# Antibody variants against a BLUF domain-containing protein from Acidocella

The target was this Acidocella BLUF domain-containing protein: MPYSLLYVSRTLLKFPAGNAEVKNIVAVSLARNAGLDVTGALISTPSYFAQVLEGAQPAVAELMSSIRRDQRHAEVKILTEGEVPVRRFSNWSMAYSGYATYVDDYIEPFFALASPAQAARLSQRLIQLMLEFTRQEPGMKPGPSRL

The starting Fv, numbered sequentially along its heavy (H:) and light (L:) chains, was: VH: DVQLQESGPSLVKPSQTLSLTCSVTGDLVSLQSWSWIRKFPGNRLEYMGYVKPSGITGYNPSLKSRISITRDTSKNQYYLDLNSVTTEDTATYYCANGPLEYWGQGTLVTVSA VL: DIVLTQSPATLSVTPGNSVSLSCRASQSVGNELHWYQQKSHESPRLLIKAASVRVSGIPSRFSGSGSGTDFTLSINSVETEDFGMYFCQQVGGFPPTFGGGTKLEIK

All structures and binding effects described here were predicted by computation, not measured in a laboratory.

## H:L31N

Benchmarked against the starting design, the H:L31N variant ranked far lower for predicted binding. In CDR-H1, the leucine had rested against target residues A114 and Q118 (target residues carry no prefix). A polar amide probably suited this patch poorly, although the variant gave no reliable pose to inspect.

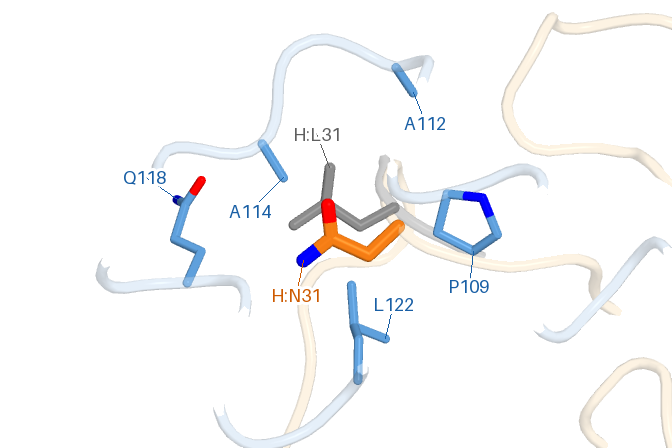
H:L31N is overlaid on the earlier pose, with the old side chain gray, the new one orange, and target residues including A114 and Q118 blue. These views use one predicted model apiece and draw its polar contacts as dashes; some don't hold up in repeat predictions, and the text doesn't count them.

## H:G26R, H:L31D and L:E32L

On this prediction, H:G26R, H:L31D and L:E32L together made binding much weaker. Originally, the H:G26 backbone had hydrogen-bonded to R121, H:L31 had touched A114 and Q118, and L:E32 in CDR-L1 had hydrogen-bonded to Y96. No dependable complex emerged. Losing H:L31 was again a plausible cause, but the swaps could not be separated.

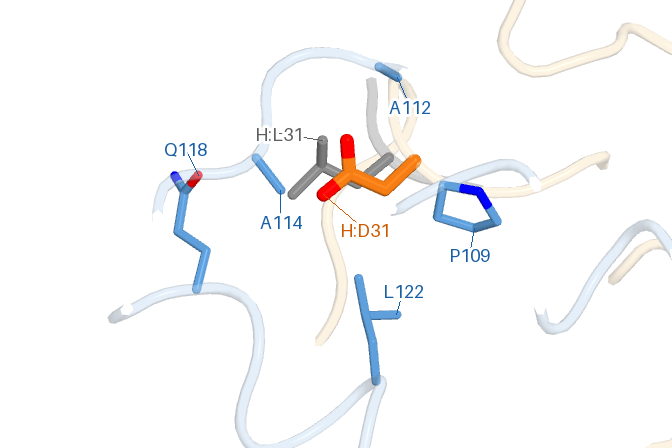
H:L31D is overlaid on the earlier pose near P109, A114 and Q118.

## H:P53L

When H:P53L was introduced, the computed verdict for binding was improvement. The CDR-H2 proline had contacted E108, whereas leucine reached P109 as well, suggesting that its longer side chain covered more nonpolar surface. This variant became the incumbent, the design on which further swaps were made.

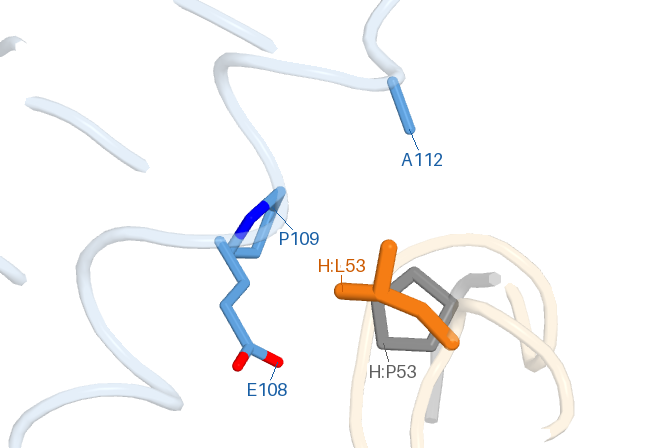
H:P53L appears beside E108, P109 and A112.

## H:G26P

With H:G26P, the antibody was expected to bind less avidly than the incumbent. Glycine had only grazed R121, and proline made no lasting contact. H:L28 gained packing against R121 and R125, and H:L31 against P109, but H:L53 lost its packing against E108, as did framework residue L:K49 against E132. New contacts evidently did not guarantee a net gain, and the variant was dropped.

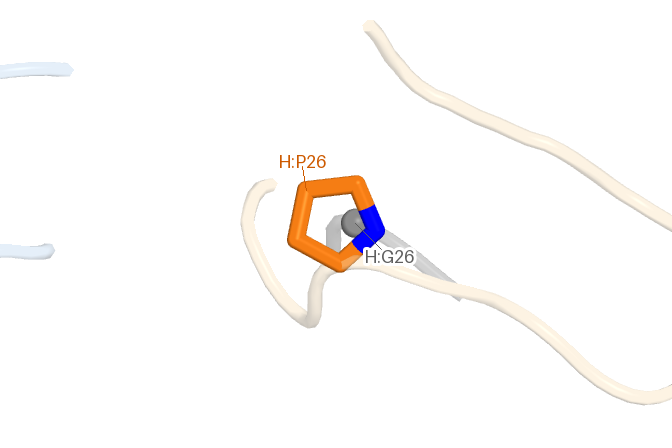
H:G26P is shown with no target residue near enough to draw.

## H:G26L, H:G98T and L:S56R

Once H:G26L, H:G98T and L:S56R went in, the incumbent remained by far the better predicted binder. H:L26 found no stable partner. In CDR-H3, H:T98 pressed against Y102, while packing of H:P99 against D105 and H:E101 against Y106 disappeared. In CDR-L2, L:R56 kept serine's hydrogen bond to Q128 but lost its bonding to E132. Disturbance of either loop could have contributed.

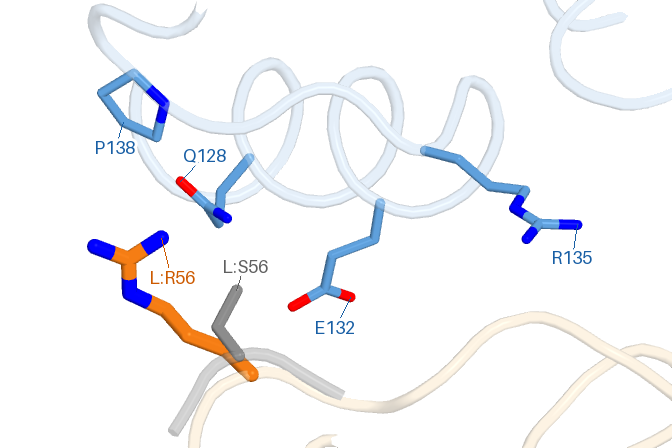
L:S56R is drawn with Q128, E132, R135 and P138.

## L:R54K

Variant L:R54K had a modelled affinity roughly matching the incumbent's. Arginine and lysine, both positive, merely brushed E132 and E137 from CDR-L2. Gains elsewhere, including a salt bridge between H:E101 and R125, brought no clear advantage, and the swap was not kept.

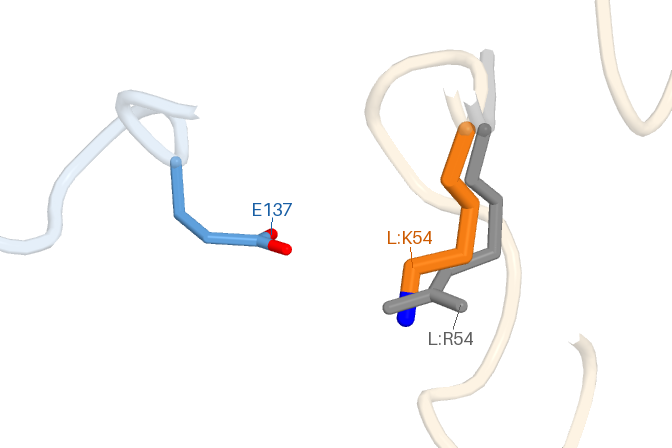
L:R54K appears beside E137.

## H:G26P, H:V29I and H:G58N

Set against the incumbent, the variant combining H:G26P, H:V29I and H:G58N ranked higher for predicted binding. Neither H:P26 nor H:N58 in CDR-H2 held the target steadily, and H:I29 just reached R125, which valine had not. H:L28 settled against R121 and L122, and H:L31 against P109, while H:L53 left E108.

The hydrophobic contact with L122 had not appeared with H:G26P alone and may have helped, but no single swap could take the credit. All three were carried forward.

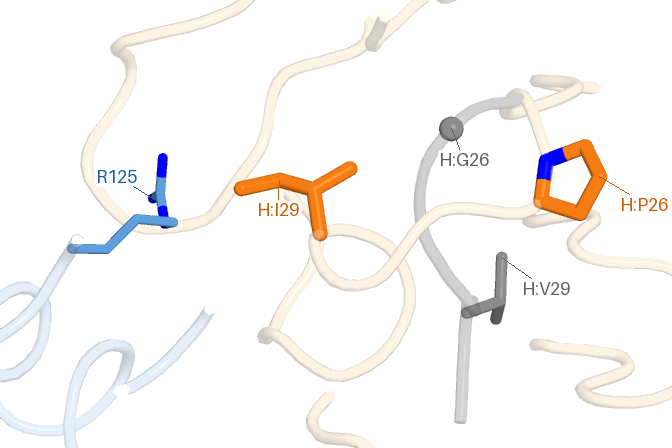
H:G26P and H:V29I are shown near R125, with the old binder overlaid on the new pose.

## H:S33N, H:Y50L and H:G98D

By this calculation, H:S33N, H:Y50L and H:G98D together weakened binding greatly. H:N33 still hydrogen-bonded to D105 but lacked serine's backbone bond, and position H:50 made no steady contact before or after. H:D98 brought a negative charge close to D105, making repulsion a likely contributor. Farther away, H:D27 lost its salt bridge to R121, and H:L28 its packing against R121 and L122. The incumbent stood.

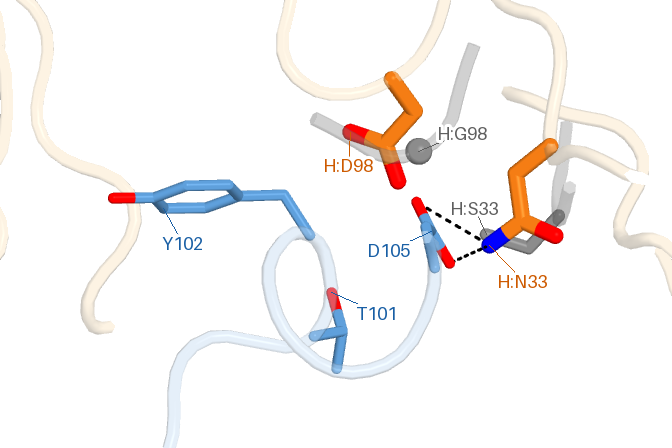
H:S33N and H:G98D are drawn with T101, Y102 and D105.

## L:V55S

With L:V55S introduced, the predicted verdict for binding was impairment. Both residues only skimmed E132, but L:S52 lost its hydrogen bonding to R135. Valine may therefore have supported the shape of CDR-L2, and it was retained.

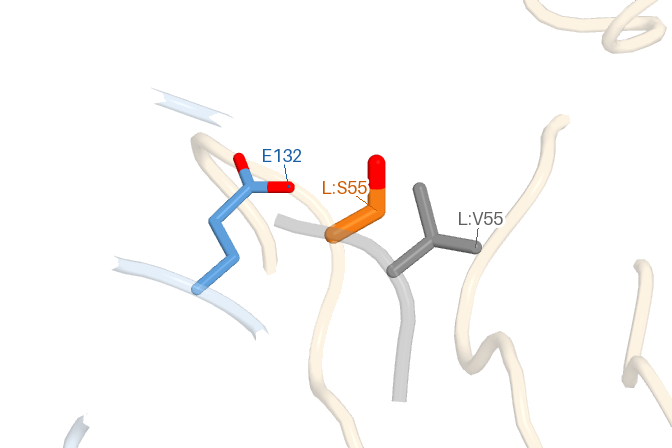
L:V55S appears beside E132.

## H:G98S

Carrying H:G98S, the antibody was predicted to hold the target less avidly. Glycine had lightly touched Y102 and D105. Serine added a hydrogen bond to D105, but H:Q32 lost its bond to that residue's backbone, H:P99 lost its packing there, and the L:S52 backbone released R135. Even a small side chain apparently unsettled its neighbours, so glycine stayed.

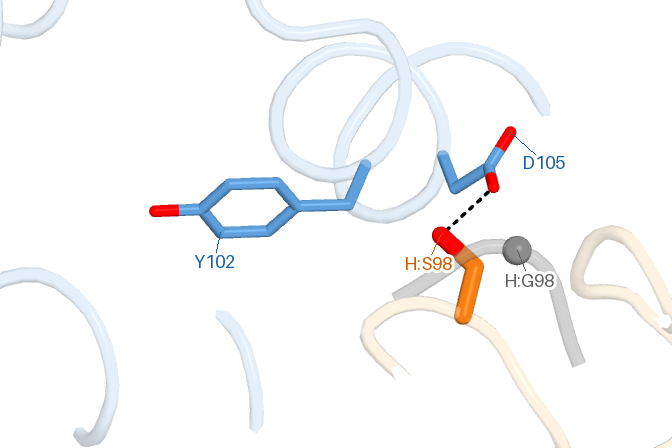
H:G98S is shown with Y102 and D105.

## H:L28F

When H:L28F went ahead, the incumbent was outperformed as a predicted binder. Phenylalanine kept leucine's contacts with R121, L122 and R125 and extended to Q118. Its broad ring plausibly fitted this helical face, where L122 lay among the aliphatic stems of polar residues. H:D27 also gained packing against Q118, and H:I29 against R125. Although the H:D27 salt bridge to R121 and the L:S52 backbone bond to R135 were lost, this variant became the incumbent.

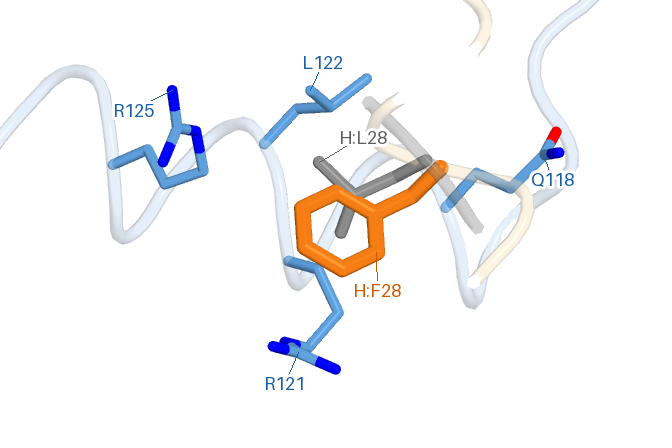
H:L28F is drawn with Q118, R121, L122 and R125.

## H:L53S, H:G98N and L:S56D

The variant bearing H:L53S, H:G98N and L:S56D showed sharply decreased computed affinity relative to the incumbent. H:S53 gave up leucine's faint contact with A112. H:N98 leaned against Y102, while packing of H:P99 against D105 and H:I29 against R125 vanished. L:D56 kept its contact with Q128 and backbone bond to E132 but stopped packing against the latter, perhaps because both were acidic. The individual costs were unresolved, and none of the swaps was kept.

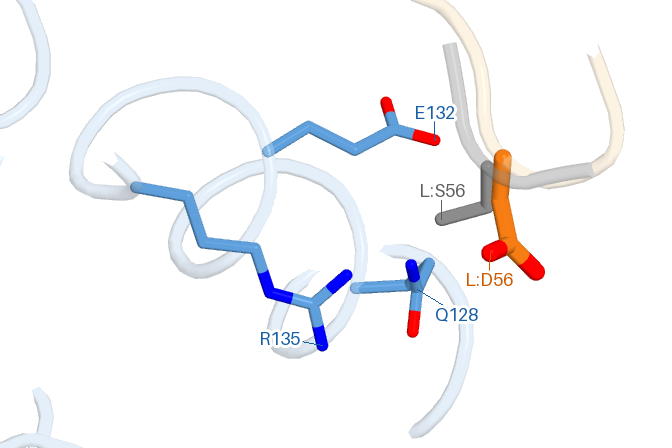
L:S56D appears with Q128, E132 and R135.

## H:Y50P

Compared with the incumbent, the H:Y50P variant ranked about equally for predicted binding. Neither residue engaged the target steadily from this CDR-H2 position, which may explain why so drastic a swap was tolerated. Tyrosine stayed.

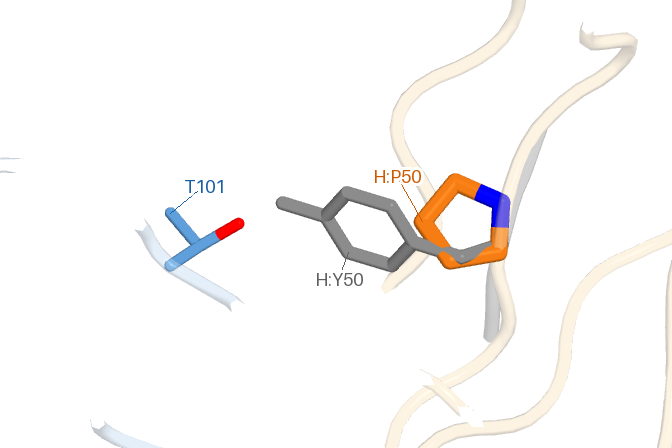
H:Y50P is shown near T101.

## L:S52D

On this prediction, L:S52D left binding essentially unchanged. Serine's hydrogen bond to R135 gave way to salt bridges with R135 and R146. The cost of stripping water from the charges may have offset their attraction, and the swap was not adopted.

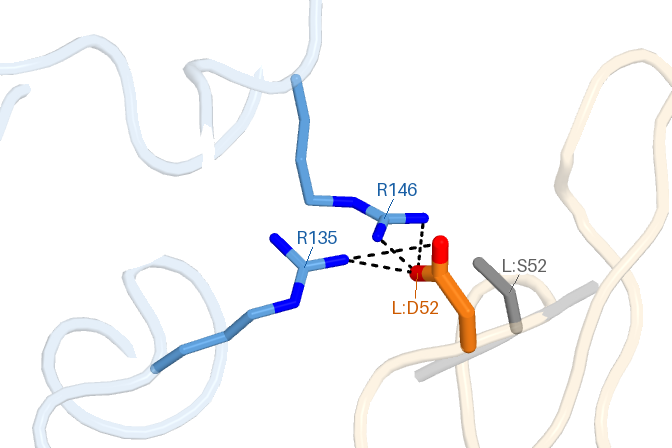
L:S52D is drawn with R135 and R146.

## The final design and what the target favored

The best design was the H:L28F variant, which also carried H:G26P, H:V29I, H:P53L and H:G58N and ranked far above the start for predicted binding: VH: DVQLQESGPSLVKPSQTLSLTCSVTPDFISLQSWSWIRKFPGNRLEYMGYVKLSGITNYNPSLKSRISITRDTSKNQYYLDLNSVTTEDTATYYCANGPLEYWGQGTLVTVSA VL: DIVLTQSPATLSVTPGNSVSLSCRASQSVGNELHWYQQKSHESPRLLIKAASVRVSGIPSRFSGSGSGTDFTLSINSVETEDFGMYFCQQVGGFPPTFGGGTKLEIK

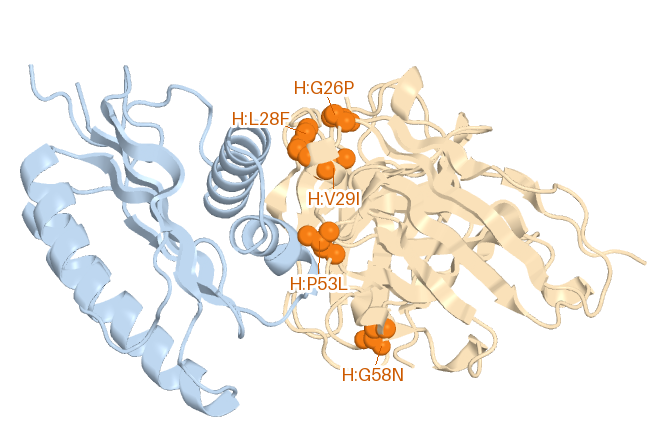
The final complex shows the target in pale blue and the binder in pale orange, with side chains changed from the start as orange spheres.

The predictions favored hydrophobic side chains in CDR-H1: an aromatic ring at H:28 against Q118, R121, L122 and R125, and leucine rather than a polar residue at H:31 against P109, A114 and Q118. Leucine also beat proline at H:53, although its contacts later faded.

Around Y102, D105 and Y106, the favored designs kept glycine at H:98, hydrogen bonding from H:Q32, H:S33 and H:E101, and close packing from H:P99, L:H34 and L:V91. Complementary charges paired H:K52 with E108, H:E101 with R125 and L:K49 with E132, though none of these was swapped. The light chain also supplied L:E32 against Y96, nonpolar L:V53 against E132 and F133, and a small, neutral serine at L:56.

The predictions argued against enlarging H:G98, placing acid beside D105, or trading L:V55 for serine. An added hydrogen bond or salt bridge was not enough by itself to improve predicted binding.